# A nanobody against RsbW, mutation by mutation

The starting design is a nanobody that rests all three CDR loops, and some framework, against helices of the bacterial serine-protein kinase RsbW.

Target sequence: MKNIKNKIDKKLTIKSSTANLSTVRNFIKSSALECGFDEETTGKIILAVDEACTNIIKHAYNYSPDGEILVNVKFYNKKFSIIITDNGSSFDSSLIPEPNLEEYLKQKKVGGLGMFLMRKLMDQIKYSHPAKGKNRVTLVKYLS

Starting design: QVQLQESGGGLVQPGGSLRLSCAASGFTHRFYLTYWVRQAPEKGLEWVSTIIDIVDIIYYKDSVKGRFTVSRDNAKNTLYLQMNSLKPEDAAQYYCATIDLWNKDKEYRGQGTQVTVSS

Predicted starting complex, target first:
Amino acid sequence: MKNIKNKIDKKLTIKSSTANLSTVRNFIKSSALECGFDEETTGKIILAVDEACTNIIKHAYNYSPDGEILVNVKFYNKKFSIIITDNGSSFDSSLIPEPNLEEYLKQKKVGGLGMFLMRKLMDQIKYSHPAKGKNRVTLVKYLS
Amino acid sequence: QVQLQESGGGLVQPGGSLRLSCAASGFTHRFYLTYWVRQAPEKGLEWVSTIIDIVDIIYYKDSVKGRFTVSRDNAKNTLYLQMNSLKPEDAAQYYCATIDLWNKDKEYRGQGTQVTVSS
């Protein structure tokens, strides 16, 4: 028998190393499944979160492993929110142009689809600065 | 291990049609990006079309829009490229390839199939 939760509020803090992405993926997977998302939608959420964390590691921390990334998952009223906060350099992802898919594929780069995929996989994306020196991206997926 | 096998190439007159197939095996999940590229003699690889199954999106290079159609048969794990109104410029070795979106260092490509358009 599944125990589906109607409300969660969970947090995970990791260092800004790509070695920690598997921990984030597992955290998101278990959280989304507890809320009643099917495996396919859970996979979409995980992929979007993976791209968001990779962008923070690359652009906010310039691959320094000494930064922190706080991942907060909230679920209420069928709204699954992933709030990702860092203390790195300011990076305005809203100014990144839409990828030119042809140029991306000619270059055969794996990571060049990140922003494109986040926008296609999630229902909402919001960037904010909750405090001085903090950057935040919020990803939303609705259950149903 | 993902394996891709192209087939369906051949000789066709300008204005003719061919259907290429890309038979796939070894997928462990649904998070793959699959695309067609082609290479004419003395030219680099040219992107033709992309399908991203998990979000139901298909993109085409502008020069093939309206002439080429990608489709998929999930029961056979086979991707098709229907090529209509073929031009001499379309003559090339055609490859299907896939990128594992879950393990982004992994790209797989078939051996290709030759399309020849006689003038």
């Amino acid at each position: 028998m599944k125990n589906i939760k109607n409300k969660i509020d969970k947090k995970l803090t990791i260092k800004s190393s790509t070695a920690n992405l598997s921990t984030v993926r597992n955290f998101i997977k278990s959280s989304a499944l507890e809320c009643g998302f099917d495996e396919e939608t859970t996979g979409k959420i995980i992929l979007a979160v993976d791209e968001a964390c990779t962008n923070i590691i690359k652009h906010a921390y310039n691959y320094s492993p000494d930064g922190e990334i706080l991942v907060n998952v909230k679920f209420y009223n069928k709204k699954f929110s992933i709030i990702i906060t860092d203390n790195g350099s300011s990076f305005d992802s809203s100014l990144i142009p839409e990828p030119n898919l042809e140029e991306y594929l000619k270059q055969k780069k794996v990571g060049g689809l990140g922003m494109f995929l986040m926008r296609k996989l999630m229902d909402q994306i919001k960037y904010s600065h909750p405090a001085k020196g903090k950057n935040r991206v919020t990803l939303v997926k609705y259950l149903s | 291990q993902v394996q891709l096998q192209e087939s369906g190439g051949g000789l066709v007159q300008p204005g003719g049609s061919l259907r290429l197939s890309c038979a796939a095996s070894g997928f462990t999940h649904r998070f793959y990006l699959t695309y067609w590229v082609r290479q004419a003699p003395e030219k680099g690889l040219e992107w033709v079309s992309t399908i991203i199954d998990i979000v139901d999106i298909i993109y085409y290079k502008d020069s093939v829009k309206g002439r080429f159609t990608v489709s998929r048969d999930n029961a056979k794990n086979t991707l098709y490229l229907q090529m209509n109104s073929l031009k001499p410029e379309d003559a090339a070795q055609y490859y299907c390839a896939t990128i594992d979106l879950w393990n982004k260092d992994k790209e797989y490509r078939g051996q290709g199939t030759q399309v020849t358009v006689s003038s």

Numbering is sequential along each chain, with no antibody scheme. The binder's hydrophobic side chains cover target Ile46, Leu47, Leu101, Leu105, Phe116 and Leu121, while binder Arg30, Lys61 and Lys104 form salt bridges. Every structure and outcome here is computed; nothing has been measured.

## Trial 1

What happens on changing binder isoleucine 54 to valine and tyrosine 59 to histidine? Ile54 touches target Glu40 and Lys44; Tyr59 touches target Leu101 and Phe116.

Predicted affinity holds about level, so the start remains the working design. Val54 keeps its packing and backbone hydrogen bond with target Lys44, His59 keeps only target Leu101, and binder Arg30 gains packing against Glu40. The lost contacts may be dispensable.

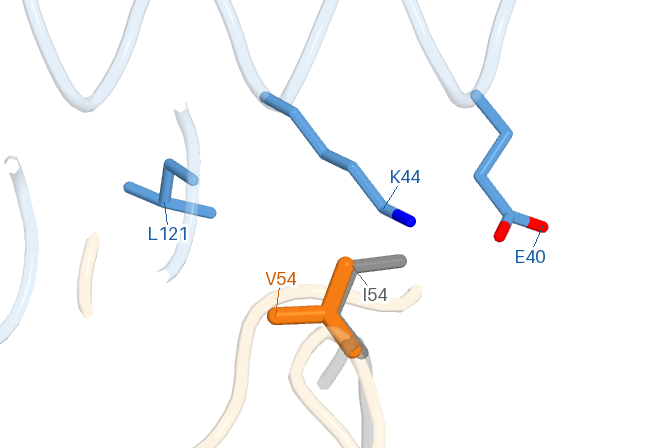
Isoleucine 54 (gray, old) to valine (orange, new), with target Glu40, Lys44 and Leu121 (blue). Only one of the repeated predictions is pictured each time, with dashes for its possible hydrogen bonds; the text goes by what most predictions agree on, which may be fewer bonds.

## Trial 2

What about tyrosine 59 to phenylalanine, against target Leu101 and Phe116?

The model sees little difference. Phe59 keeps both contacts, suggesting the hydroxyl adds little. The working design keeps tyrosine.

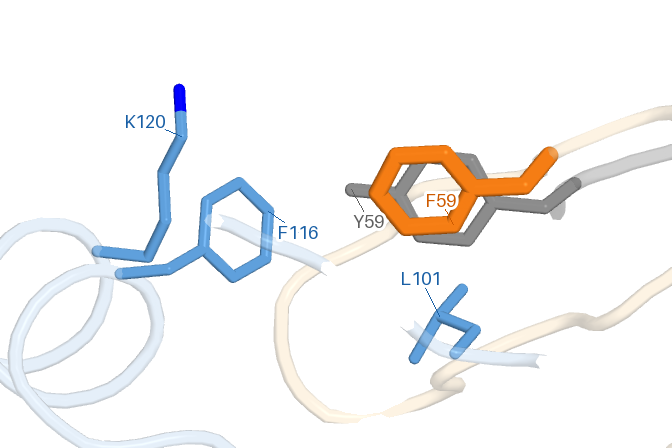
Tyrosine 59 to phenylalanine, with target Leu101, Phe116 and Lys120.

## Trial 3

Binder Leu33 only grazes target Leu113. How does leucine 33 to tyrosine fare?

Predicted affinity decreases. No reliable pose emerges, so contacts cannot explain why; leucine's size and shape may simply fit better.

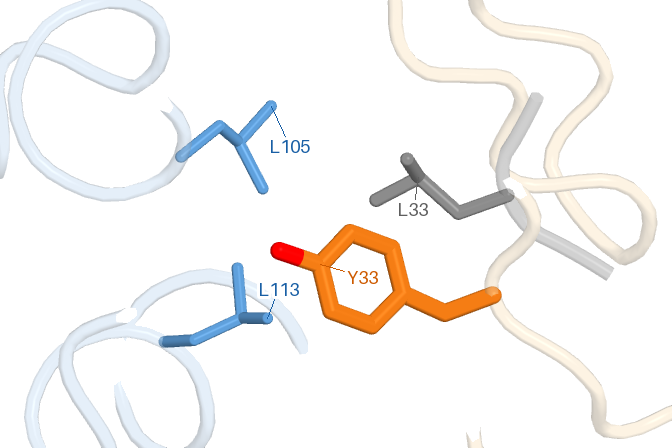
Leucine 33 to tyrosine, near target Leu105 and Leu113.

## Trial 4

Binder Ile57 lies against target Lys120. Does isoleucine 57 to leucine matter?

Predicted affinity is essentially unchanged, and isoleucine stays. Leu57 also meets Lys120, whose hydrocarbon stem apparently accepts either shape.

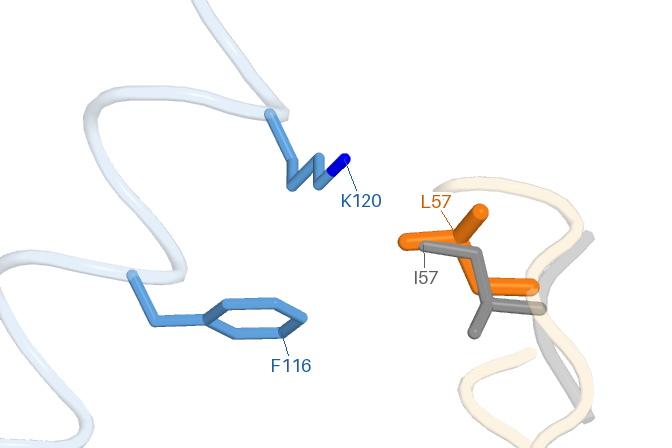
Isoleucine 57 to leucine, with target Phe116 and Lys120.

## Trial 5

Binder Lys104 forms salt bridges with target Asp50 and Glu51. What does lysine 104 to tyrosine do?

By the model, the variant is less likely to bind. Its placement is uncertain, but a neutral ring probably cannot replace a positive charge beside two carboxylates.

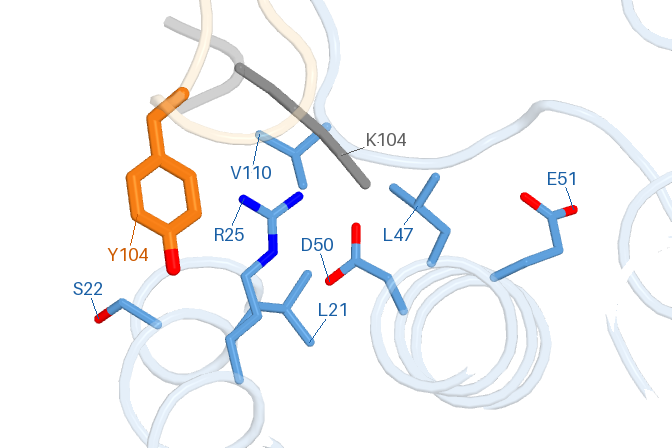
Lysine 104 to tyrosine, with target Arg25, Asp50 and Glu51.

## Trial 6

Binder Leu101 rests on target Leu47. What follows from leucine 101 to phenylalanine?

A decrease in predicted affinity follows, without a dependable pose. The larger, rigid ring may fit poorly where two leucines meet.

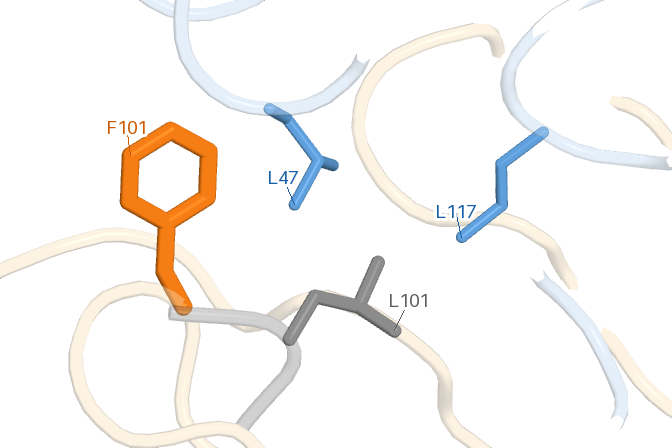
Leucine 101 to phenylalanine, overlaid on the earlier design's pose, with target Leu47 and Leu117.

## Trial 7

How does isoleucine 52 to tyrosine fare, where the binder touches target Phe116?

Binding becomes less likely in the model, which cannot place the variant confidently. Although aromatic rings can stack, tyrosine may be too bulky here.

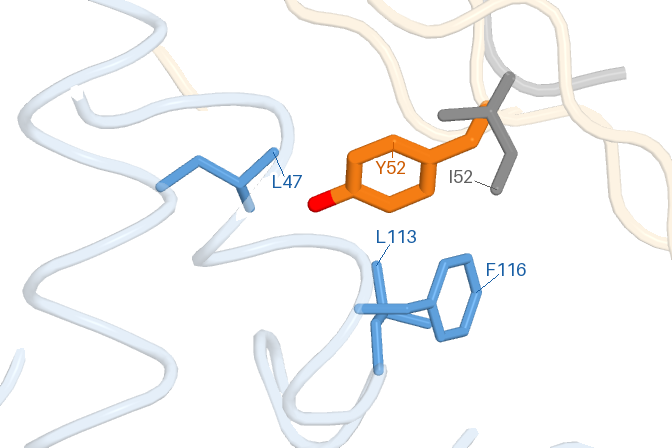
Isoleucine 52 to tyrosine, with target Leu47, Leu113 and Phe116.

## Trial 8

What if arginine 30 to asparagine accompanies leucine 33 to threonine? Arg30 forms a salt bridge with target Glu40, and Leu33 brushes target Leu113.

Predicted affinity decreases, and the pose is unresolved. Losing the charge, making position 33 smaller and more polar, or both could be responsible.

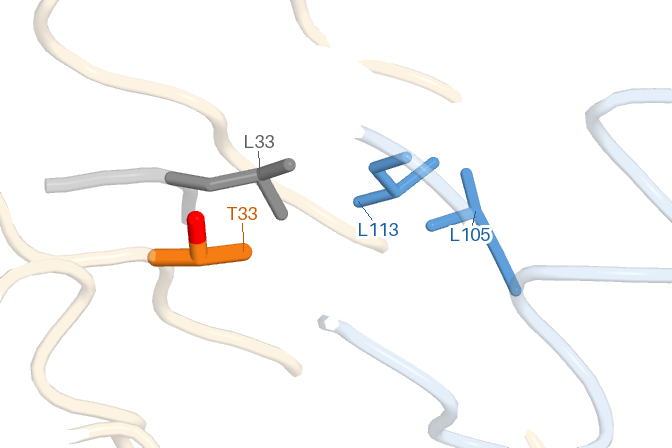
Leucine 33 to threonine, near target Leu105 and Leu113.

## Trial 9

At those same contacts with target Glu40 and Leu113, what about arginine 30 to tyrosine with leucine 33 to phenylalanine?

This pair is also less likely to bind, by the model, and gives no trustworthy pose. Tyrosine cannot form the salt bridge, but trial 3 suggests a ring at 33 could be costly by itself.

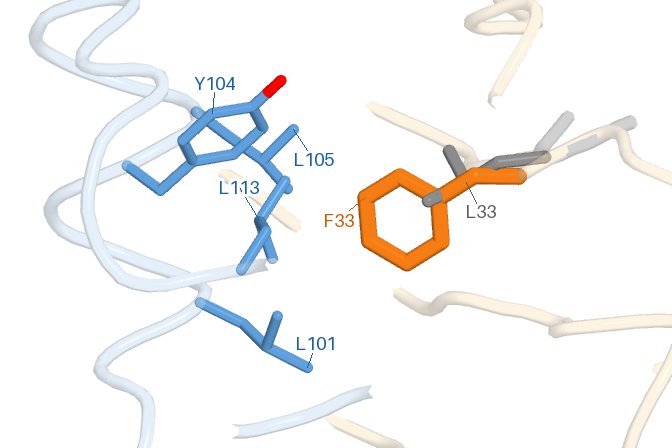
Leucine 33 to phenylalanine, with target Tyr104, Leu105 and Leu113.

## Trial 10

Binder Ile54 meets target Glu40 and Lys44, while Trp102 covers target Gly43 and Ile46. What comes of isoleucine 54 to glutamate plus tryptophan 102 to serine?

Predicted affinity decreases sharply, with no reliable pose. Glutamate may be repelled by Glu40, and serine gives up a broad hydrophobic surface; their effects cannot be separated.

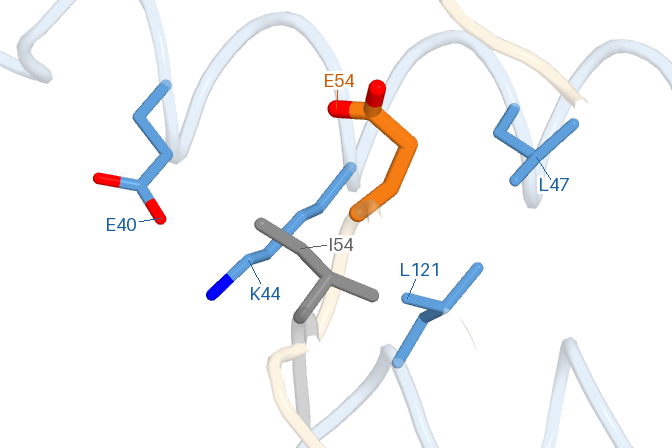
Isoleucine 54 to glutamate, with target Glu40, Lys44 and Leu121.

## Trial 11

How does binder leucine 101 to valine fare against target Leu47?

The model finds binding less likely and leaves the placement uncertain. Since phenylalanine also loses ground, this spot seems to need leucine's particular reach and shape.

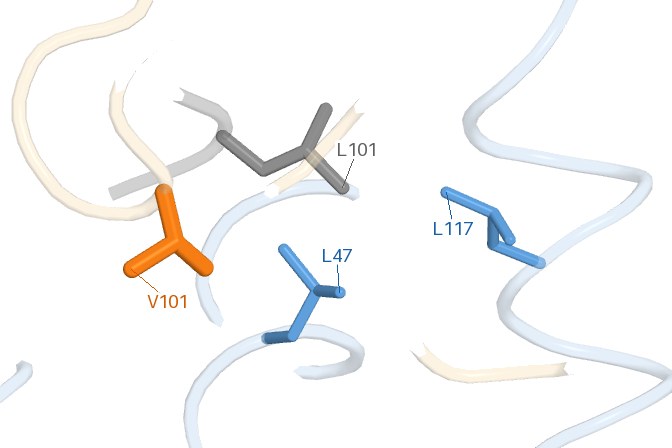
Leucine 101 to valine, with target Leu47 and Leu117.

## Trial 12

Binder His29 has no consistent target contact, while Thr50 touches target Leu101. What do histidine 29 to leucine and threonine 50 to isoleucine do together?

Predicted affinity increases, and both mutations enter the working design. Ile50 reaches target Leu101 and Leu105; Leu29 still lacks a steady partner. Binder Trp47 trades packing against target Leu105 for a hydrogen bond to Glu102, Ile54 gains target Leu121, Tyr59 loses target Phe116, and Arg30 nears the like-charged target Lys44. Replacing a hydroxyl with hydrocarbon beside two leucines plausibly helps, though neither mutation is tested alone.

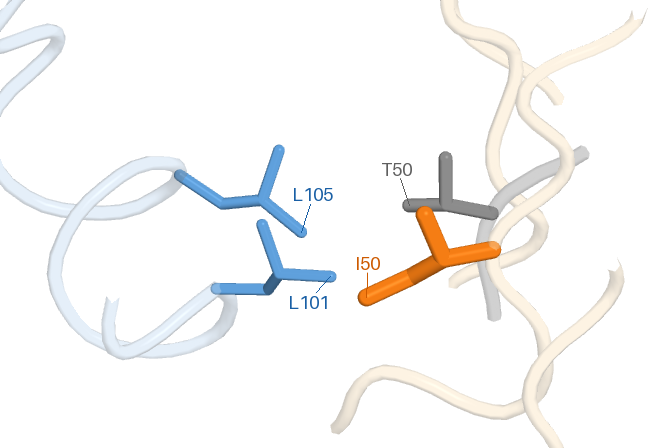
Threonine 50 to isoleucine, with target Leu101 and Leu105.

## Trial 13

Binder Trp102 now touches target Ile46, Leu47 and Asp50. What does tryptophan 102 to phenylalanine do?

By the model, this variant is more likely to bind, and it becomes the working design. Phe102 keeps Ile46 and Leu47 but leaves Asp50, while binder Ile52 loses target Phe116. The smaller ring may cover the hydrophobic patch without crowding the charged aspartate.

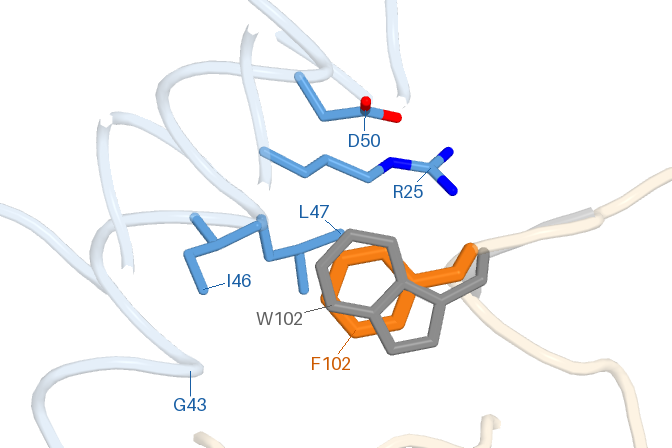
Tryptophan 102 to phenylalanine, with target Ile46, Leu47 and Asp50.

## Trial 14

What about valine 55 to tyrosine with tyrosine 59 to tryptophan? Val55 sits against target Lys120 and Leu121, and Tyr59 against target Leu101.

The decrease in predicted affinity is large, and no dependable pose emerges. Both side chains grow, so either could crowd the interface.

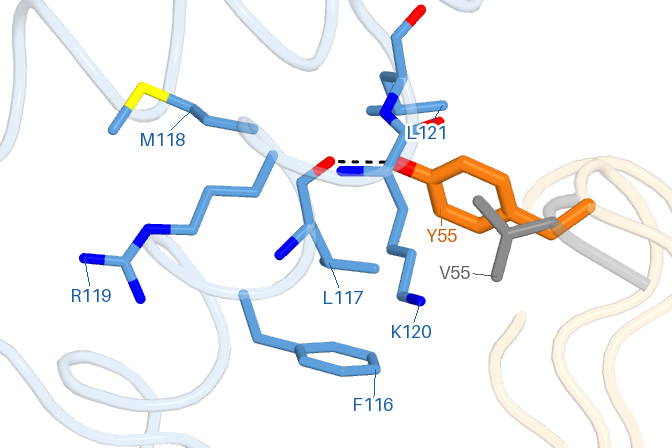
Valine 55 to tyrosine, with target Phe116, Lys120 and Leu121.

## Trial 15

Binder Ile54 spans target Glu40, Lys44 and Leu121. How does isoleucine 54 to alanine compare?

Predicted affinity decreases. Ala54 only skims Lys44 and Leu121, suggesting that a methyl group is too short to fill this space.

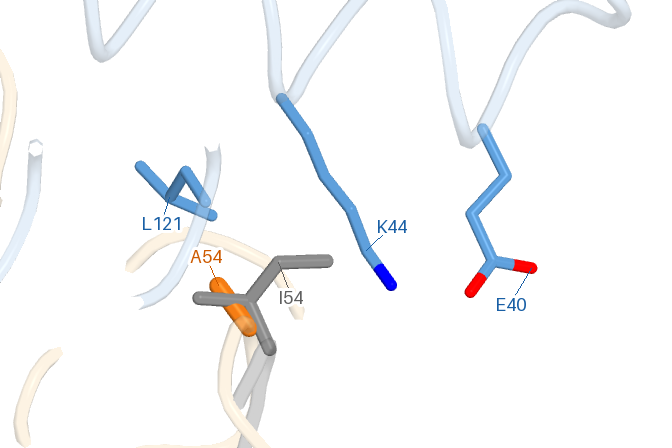
Isoleucine 54 to alanine, with target Glu40, Lys44 and Leu121.

## Trial 16

What happens with isoleucine 54 to leucine and isoleucine 99 to leucine? Ile54 contacts target Glu40, Lys44 and Leu121; Ile99 lightly touches target Tyr104 and Leu105.

The variant is far less likely to bind, by the model. Leu54 keeps Lys44 and Leu121 but loses Glu40, and Leu99 settles against Tyr104. Branching may matter at either position, but these modest shifts do not explain so large a drop.

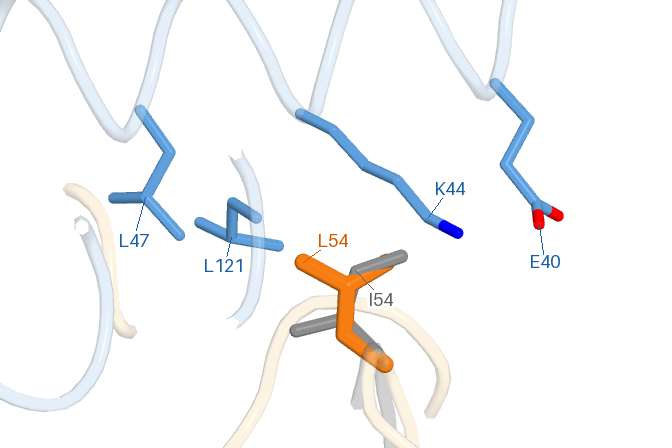
Isoleucine 54 to leucine, with target Glu40, Lys44, Leu47 and Leu121.

## The best design

The working design from trial 13 ranks highest, with predicted affinity far above the start and a moderately confident modelled interface. It carries histidine 29 to leucine, threonine 50 to isoleucine and tryptophan 102 to phenylalanine.

Final design: QVQLQESGGGLVQPGGSLRLSCAASGFTLRFYLTYWVRQAPEKGLEWVSIIIDIVDIIYYKDSVKGRFTVSRDNAKNTLYLQMNSLKPEDAAQYYCATIDLFNKDKEYRGQGTQVTVSS

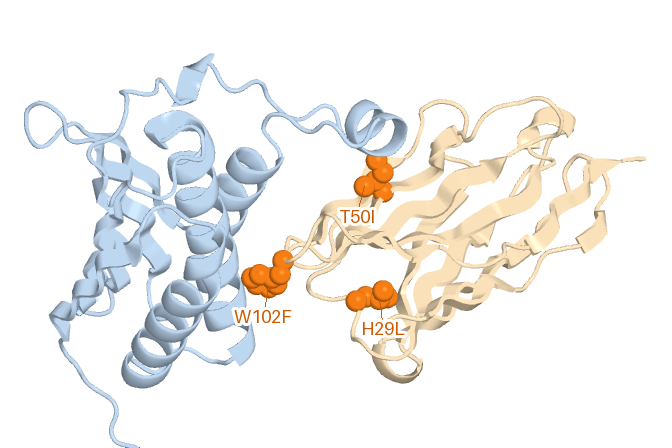
The final complex, with the target pale blue, the binder pale orange and side chains that differ from the start as orange spheres.

## What RsbW wants from a binder

The predictions favor closely fitted hydrophobic side chains on the binder: leucine at 101 against target Leu47, phenylalanine at 102 over target Ile46 and Leu47, and probably isoleucine at 50 against target Leu101 and Leu105. Binder position 54 appears to suit a beta-branched residue beside target Lys44, while 57 tolerates leucine and 59 tolerates phenylalanine or, in one pairing, histidine.

They also favor positive charges facing the target's acids: binder Lys104 near Glu51 and, less certainly, Arg30 near Glu40. Binder Lys61 pairs with target Glu102 but is untested.

By the model, avoid tyrosine at binder positions 33, 52 and 104, alanine at 54, and valine or phenylalanine at 101. The largest predicted losses come from pairs: Glu54 with Ser102, Tyr55 with Trp59, and Leu54 with Leu99.